Mutations at the interface of a nanobody with a Dehalococcoides lectin MOA-related protein

The starting design was a 119-residue nanobody (VHH), modelled with all three binding loops (CDRs) and part of its framework against a lectin MOA-related protein from Dehalococcoides. All structures and binding outcomes here were predicted by computation, and none was measured.

Target sequence, possibly one domain of the protein: MKPLVMTAEEAFSILHKLHVKTIMIDDELLYYLTEEDWLPILKEASANLPQYQPDRFDCDNFSIAVIAHISEKYRLNSCGMARGESPQGYHAWNVILTEHGPKFFEPQTCTLFEFNGGGYSADMVYFG

Starting binder: EVQLVESGGGLVQPGGSLTLSCAASGSLSSMSALAWYRQAPGKKRELVAGIASNGSALYMDSVKGRFTISRDNAKNSVYLQMNSLRAEDTAVYYCAAQDFSGRTIKEYWGQGTLVTVSS

Here is the predicted structure of the unmutated complex.
Amino acid sequence: MKPLVMTAEEAFSILHKLHVKTIMIDDELLYYLTEEDWLPILKEASANLPQYQPDRFDCDNFSIAVIAHISEKYRLNSCGMARGESPQGYHAWNVILTEHGPKFFEPQTCTLFEFNGGGYSADMVYFG
Amino acid sequence: EVQLVESGGGLVQPGGSLTLSCAASGSLSSMSALAWYRQAPGKKRELVAGIASNGSALYMDSVKGRFTISRDNAKNSVYLQMNSLRAEDTAVYYCAAQDFSGRTIKEYWGQGTLVTVSS
């Protein structure tokens, strides 16, 4: 599997146009995948996550666990954290970069959907 | 090809209960995500509850403690138990599934079942 590459500047521009207020990108280059290549990886990353526990393993912990799995196993830095409004109130989830731009991933239910879709609205995105 | 058919909607008084069922024509055990959504008149469709394959459930804030999502892979079904119903729960409820097993994401949606909470 050969990742695609974009610069941090390109990713910032995309997210800024999508009205994300706080954008943090740690690396100069983001190594990302096609949507097709993401699917088995996202399923794998979410398969063994523990059950939700308030304050001990909640929405931000699910997001962090997915990021860590992908970074450790696949050396990809294009799965990040998003925070913002959602049907669950203020919430944390994942964002991935694809050949069609960024997409949202809800790790608790293993659900992939459009950026700003499903009642989710990101005010912060972080790529480590 | 999976078809999802919801049932169990109807008219109920505030404080009442309903159980929604979603029967699938194909195997739900292969689905990566199962969820209930709802859409009230003039509003956007919103996630009500989702369930992961390990049984972990996610709920919208306004239904926590009142609604319970469950799945029964042997019966090829997803359920939404709705208790302590309120007028704001009035909406068309949709069962949804995502299948990551192919080369693209396949989304399946039911036709919807109407829930009306009215005195």
């Amino acid at each position: 599997m050969k990742p695609l590459v974009m610069t941090a500047e390109e990713a910032f521009s995309i997210l800024h146009k999508l009205h994300v207020k706080t954008i943090m990108i740690d690396d100069e280059l983001l190594y990302y995948l096609t949507e097709e290549d993401w699917l088995p990886i996202l399923k794998e990353a979410s398969a063994n996550l523990p059950q939700y526990q308030p304050d001990r393993f909640d929405c931000d912990n699910f997001s962090i666990a997915v990021i860590a799995h992908i970074s450790e196993k696949y050396r990809l830095n294009s799965c990040g954290m998003a925070r913002g409004e959602s049907p669950q109130g203020y919430h944390a989830w994942n964002v991935i970069l694809t050949e069609h731009g960024p997409k949202f991933f809800e790790p608790q239910t293993c659900t992939l959907f459009e950026f700003n879709g499903g009642g989710y609205s990101a005010d912060m995105v972080y790529f480590g | 090809e999976v078809q999802l058919v919801e049932s169990g909607g109807g008219l109920v008084q505030p404080g009442g209960s309903l159980t929604l069922s979603c029967a699938a024509s194909g195997s739900l055990s292969s689905m990566s995500a199962l969820a209930w959504y709802r859409q009230a008149p003039g509003k956007k469709r919103e996630l009500v509850a989702g369930i992961a394959s390990n049984g972990s459930a996610l709920y919208m804030d306004s239904v926590k403690g009142r609604f319970t999502i469950s799945r029964d892979n042997a019966k090829n079904s997803v359920y939404l138990q709705m208790n302590s119903l309120r007028a704001e729960d009035t909406a068309v409820y949709y069962c949804a599934a995502q299948d990551f097993s192919g080369r693209t994401i396949k989304e399946y949606w039911g036709q919807g079942t109407l829930v009306t909470v009215s005195s």

Numbering runs sequentially along each chain and follows no antibody scheme. In the binder's CDR3, Phe100 lay against target Leu39, Cys110 and Leu112, where a helix meets a strand, and Ile105 shared the two leucines. Binder Gln98 hydrogen-bonded to the backbone of target Leu112, and Arg103 formed a salt bridge with target Glu36. In CDR2, Asn54 bonded to the backbone of target Leu49, while Leu58 sat among target Gln88, Glu106, Gln108 and Thr109. Ala33 of CDR1 rested on target Thr111, and framework residues Met60 and Asp61 met target Pro87.

Each design was made from, and compared with, the best one so far, called the template. All mutations were in the binder.

1. S32L/R103D changed Ser32 of CDR1, which grazed target Thr109 and Cys110, and Arg103, the partner of target Glu36. The pair was predicted to render the binder far less potent at binding, and no reliable pose emerged. Aspartate may have been repelled by the glutamate, but its effect could not be separated from that of the leucine.

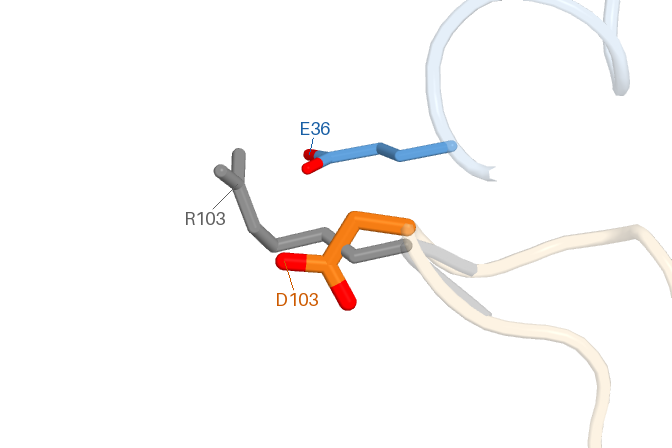
R103D beside target Glu36, with the old side chain in gray, the new one in orange and the target in blue. Only one of the repeated predictions is pictured each time, with dashes for its possible hydrogen bonds; only those that persist from model to model count as bonds in the text.

2. L58H replaced the leucine lying against target Gln88, Glu106, Gln108 and Thr109. It likely made a much looser binder, which the prediction could not place with confidence. A rigid, polar ring perhaps fitted this spot less well than leucine's branched chain.

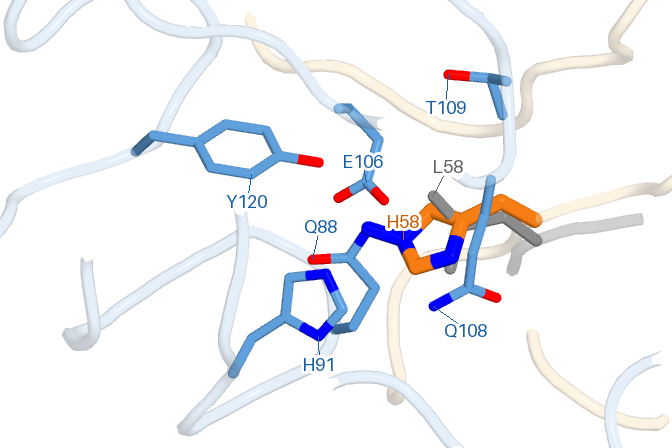
L58H among target Gln88, Glu106, Gln108 and Thr109.

3. A52T/S56I altered two lightly engaged CDR2 residues: Ala52, near target Gln108 and Thr109, and Ser56, near target Gln51, Phe62 and Gln108. As modelled, the pair may have rendered the binder far less potent. No dependable complex formed, possibly because one or both side chains, which branch close to the backbone, crowded the loop.

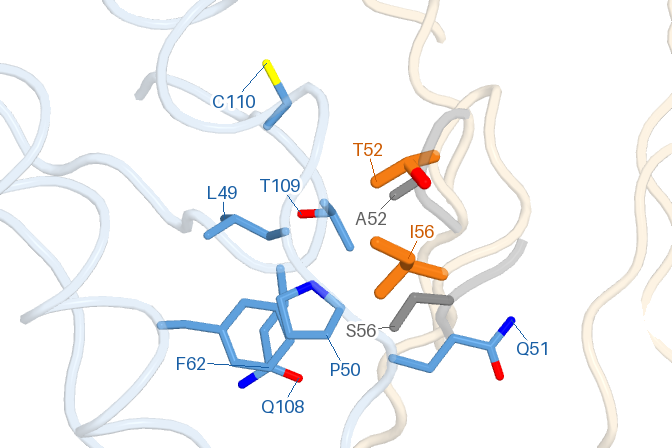
A52T/S56I laid onto the template's pose, near target Gln51, Phe62, Gln108 and Thr109.

4. L58F/R103H put rings in place of Leu58, beside target Gln88 and Gln108, and Arg103, opposite target Glu36. Predicted binding became far weaker, with no trustworthy pose. Extra bulk at position 58, loss of the salt bridge, or both could have been responsible.

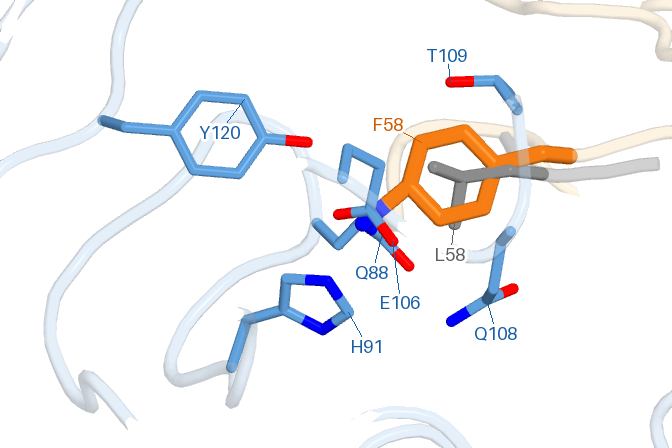
L58F with target Gln88, Glu106, Gln108 and Thr109.

5. F100N exchanged the CDR3 ring that covered target Leu39, Cys110 and Leu112 for a small amide. The binder was expected to be much looser than the template, and its position became uncertain. Asparagine probably could not replace a broad nonpolar face on this hydrophobic patch.

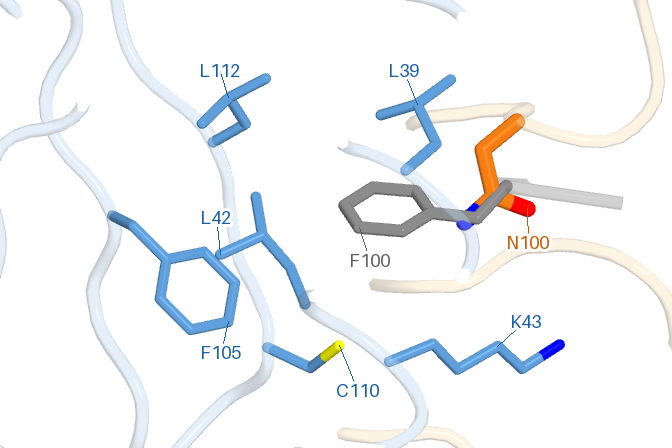
F100N facing target Leu39, Phe105, Cys110 and Leu112.

6. G50Q/L58Y enlarged Gly50 of CDR2, which just reached target Thr109, and Leu58, which leaned on that threonine and its neighbours. By prediction, the mutations may have left the binder far less potent. No convincing pose remained, and either larger side chain might have held CDR2 off the target.

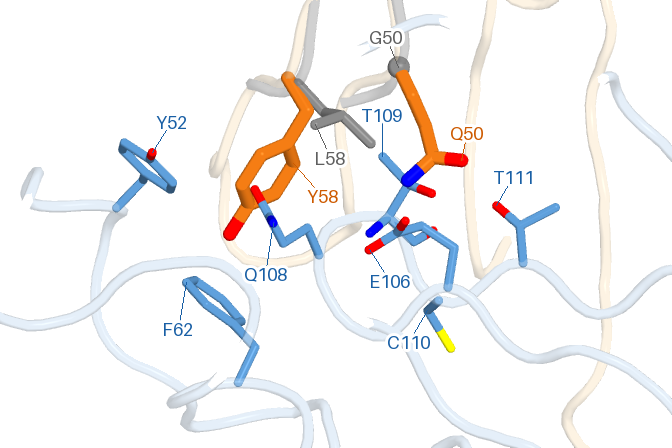
G50Q/L58Y overlaid on the template's pose, with target Glu106, Gln108 and Thr109.

7. A52T on its own changed the alanine that skimmed target Gln108 and Thr109. It rendered the binder far less potent in the prediction, without a settled pose. This mutation was therefore enough to produce a loss like that of design 3, perhaps because a branched side chain fitted poorly so near the target loop.

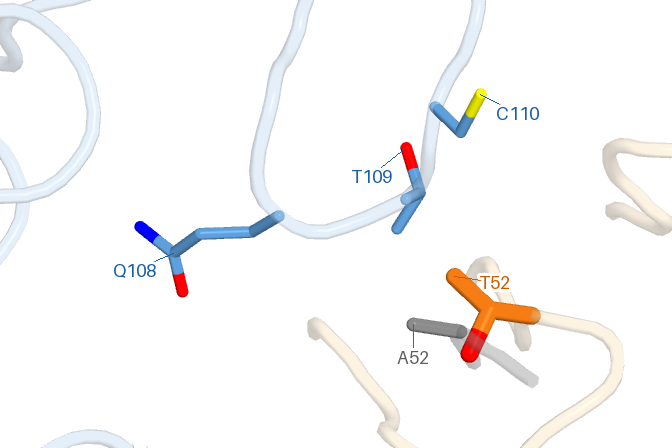
A52T next to target Gln108, Thr109 and Cys110.

8. A52Y/L58N changed two residues facing target Gln108 and Thr109, the alanine in slight contact and the leucine closely packed. The computed result was a much looser binder with no credible placement. Tyrosine's bulk was a plausible cause, although this design could not apportion the loss.

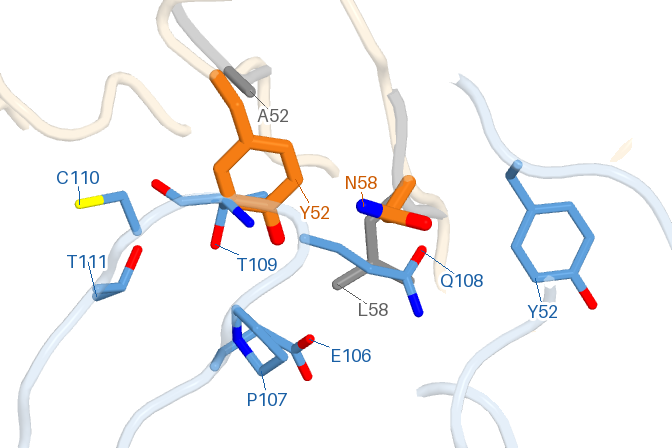
A52Y/L58N superposed on the template's pose, by target Glu106, Gln108, Thr109 and Cys110.

9. S56N lengthened the serine that brushed target Gln51, Phe62 and Gln108. The modelling suggested it may have rendered the binder more potent, and this design became the template. Asn56 hydrogen-bonded to the backbone of target Pro50 and Tyr52 and lay against Gln51 and Phe62, so the amide apparently spanned a gap that serine could not. Elsewhere, binder Leu47 met target Pro87 and binder Arg103 gained a salt bridge with target Asp37, while binder Ala33 eased off target Thr111.

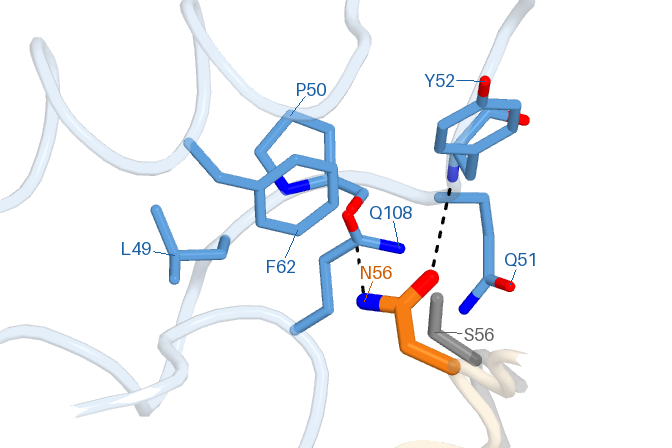
S56N with target Pro50, Gln51, Tyr52 and Phe62.

10. A52Y replaced an alanine that now rested on target Thr109. It was predicted to render the binder less potent. Tyr52 kept that contact and added target Cys110, so the contacts alone did not explain the decline. Accommodating the ring may have strained the fit.

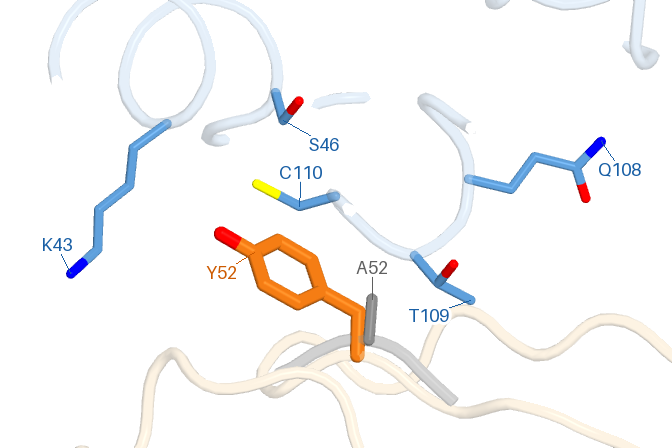
A52Y near target Gln108, Thr109 and Cys110.

11. A33F/R103K changed Ala33, in light contact with target Thr109, Cys110 and Thr111, and Arg103, which lay along target Glu36 and paired with Asp37. The pair likely made a far looser binder, for which no firm pose was predicted. Since lysine kept the charge, crowding by phenylalanine seemed plausible, but neither mutation was tested alone.

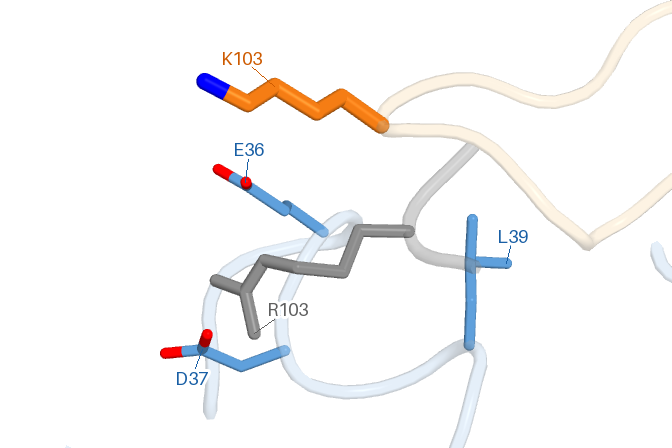
R103K opposite target Glu36, Asp37 and Leu39.

12. S30T added a methyl group to a CDR1 serine that only just met target Lys43. The binder may have remained about equally potent, by prediction, and the template was kept. Thr30 made no consistent target contact, which suggested a peripheral position.

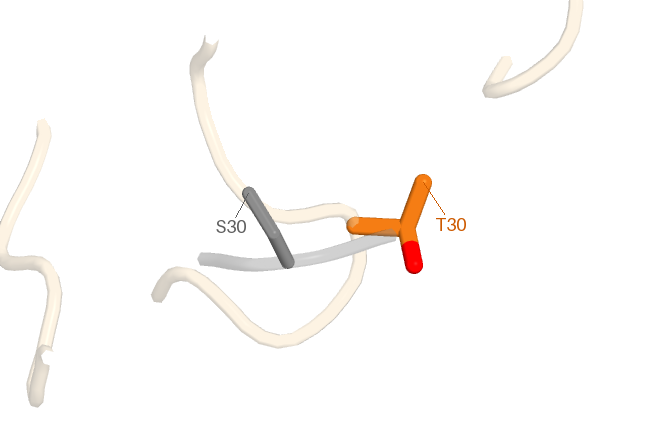
S30T, with no target residue near enough to be drawn.

13. N56Y replaced the amide bonded to the backbone of target Pro50 and Tyr52. Computed binding was far weaker, and the complex could not be modelled reliably. Tyrosine was probably too large for the site and unable to reproduce those hydrogen bonds.

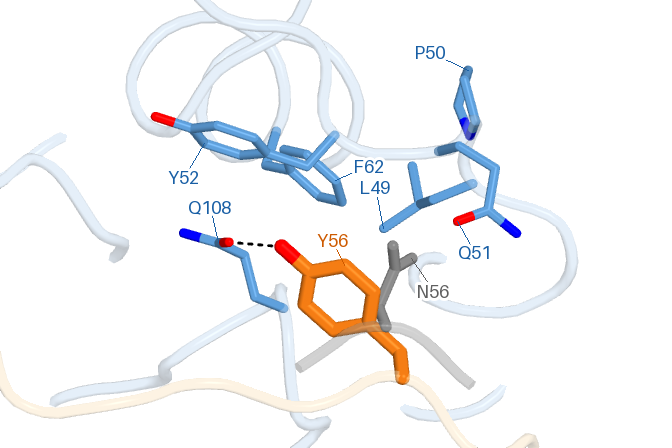
N56Y beside target Pro50, Gln51, Tyr52 and Phe62.

14. S32N changed the serine at the edge of contact with target Thr109 and Cys110. It likely made a much tighter binder, according to the prediction, and joined S56N in the template. Asn32 settled against target Cys110 and hydrogen-bonded to its backbone. The binder also gained a bond from its Ser30 backbone to target Lys43, and packing of Ala33 on target Thr111 and Ile105 on target Glu35. Anchoring CDR1 to the strand may have seated the surrounding interface better.

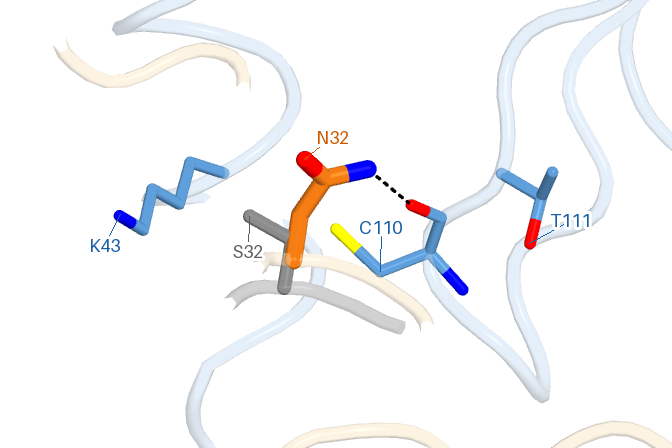
S32N with target Lys43, Cys110 and Thr111.

15. N56S returned serine to the position where asparagine engaged the target loop from Pro50 to Tyr52 and Phe62. As computed, it may have rendered the binder far less potent than the template. Ser56 merely grazed target Gln108, and binder Leu47 lost its packing on target Pro87. The amide at position 56 thus appeared important even with Asn32 present.

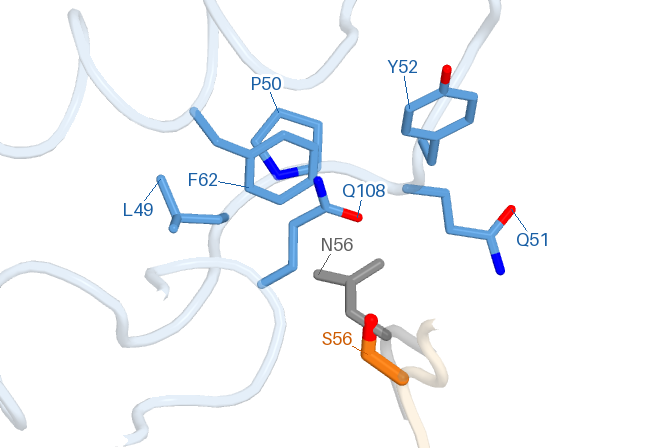
N56S near target Pro50, Tyr52, Phe62 and Gln108.

16. N32D turned the amide bonded to the backbone of target Cys110 into a carboxylate. It was predicted to render the binder far less potent. Asp32 left Cys110 for a salt bridge with target Lys43. Binder Asn56 and Phe100 gained contacts, while binder Ser30, Leu47 and Leu58 lost those with target Lys43, Pro87 and Gln108, respectively. A carboxylate cannot donate a hydrogen bond, and the new charge pair apparently did not compensate.

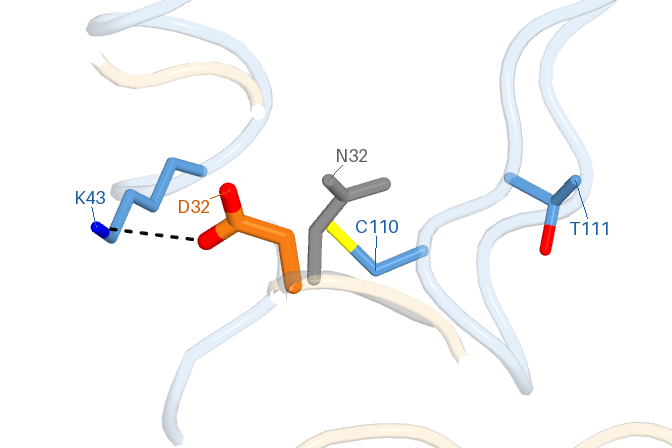
N32D with target Lys43, Cys110 and Thr111.

17. S30T was made again, now that the Ser30 backbone bonded to target Lys43. The modelled binder was neither appreciably tighter nor looser, so serine stayed. Thr30 kept the bond, presumably because a main-chain interaction depends little on the choice between these similar side chains.

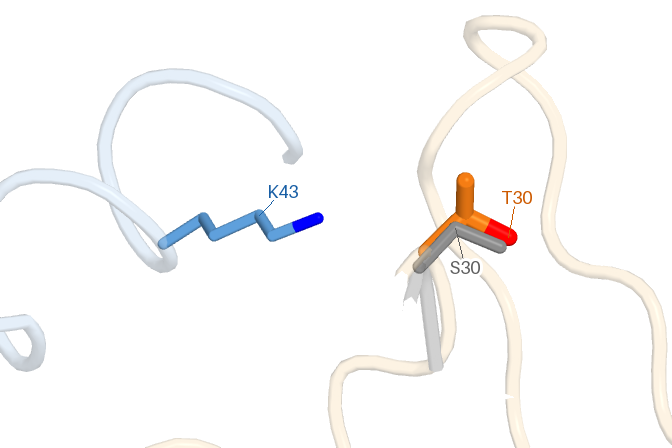
S30T beside target Lys43.

18. L58N/T104G changed Leu58, set against target Gln88, Glu106, Gln108 and Thr109, and Thr104 of CDR3, which lightly met target Leu39. The pair may have rendered the binder more potent, by prediction, and both mutations were retained. Asn58 still lay against target Gln88 and Thr109 and now hydrogen-bonded to Gln108, while Gly104 only skirted target Glu36 and Leu39. Binder Asn54 gained a bond to the backbone of target Ser46, and binder Phe100 reached target Phe105. Binder Ser30 lost its bond to target Lys43, and Ile105 its packing on target Glu35. A compact amide may have suited the polar surroundings, or glycine may have relaxed CDR3, but neither effect was isolated.

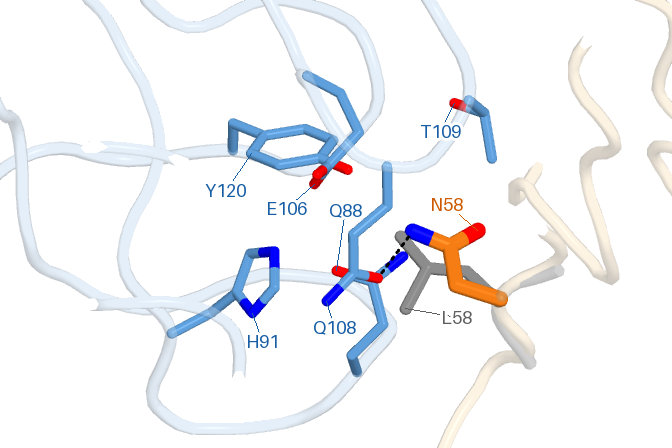
L58N among target Gln88, Glu106, Gln108 and Thr109.

The best design overall was design 18, carrying S32N/S56N/L58N/T104G. It was predicted to bind far better than the starting design, with a confidently modelled interface.

Final binder: EVQLVESGGGLVQPGGSLTLSCAASGSLSSMNALAWYRQAPGKKRELVAGIASNGNANYMDSVKGRFTISRDNAKNSVYLQMNSLRAEDTAVYYCAAQDFSGRGIKEYWGQGTLVTVSS

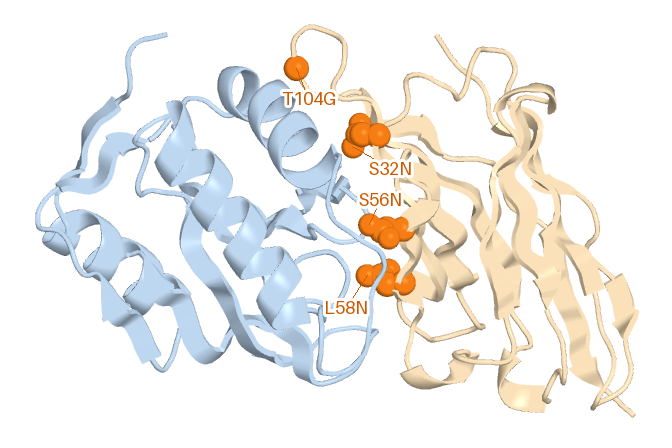
The whole final complex, with the target in pale blue, the binder in pale orange and the side chains that differ from the start as orange spheres.

The predictions favored a binder that reached the target's backbone with short amides. The clearest cases were Asn32, bonded to target Cys110, and Asn56, which in the final model bonded to the backbone of target Leu49 and Pro50, bonded to Gln51 and rested on Phe62. Binder Asn54 made similar backbone bonds to target Ser46 and Ala47, as did Gln98 to target Leu112. A large hydrophobic side chain was favored at binder position 100, where phenylalanine covered target Leu39, Phe105, Cys110 and Leu112, with binder Ile105 alongside. Alanine was preferred at position 52, and leucine or asparagine was accommodated at 58. The best design also kept Arg103 opposite target Glu36, and framework Leu47, Met60 and Asp61 around target Pro87. Binder position 30 accepted serine or threonine equally.

Single mutations argued against serine or aspartate at binder position 32, threonine or tyrosine at 52, serine or tyrosine at 56, histidine at 58 and asparagine at 100. Bulk at 33 or 50, larger rings at 58 and replacements for Arg103 were disfavored only in pairs, so those cautions were less certain. An added contact or salt bridge did not by itself improve predicted binding, whereas both single mutations that did improve it added hydrogen bonding to the target's backbone.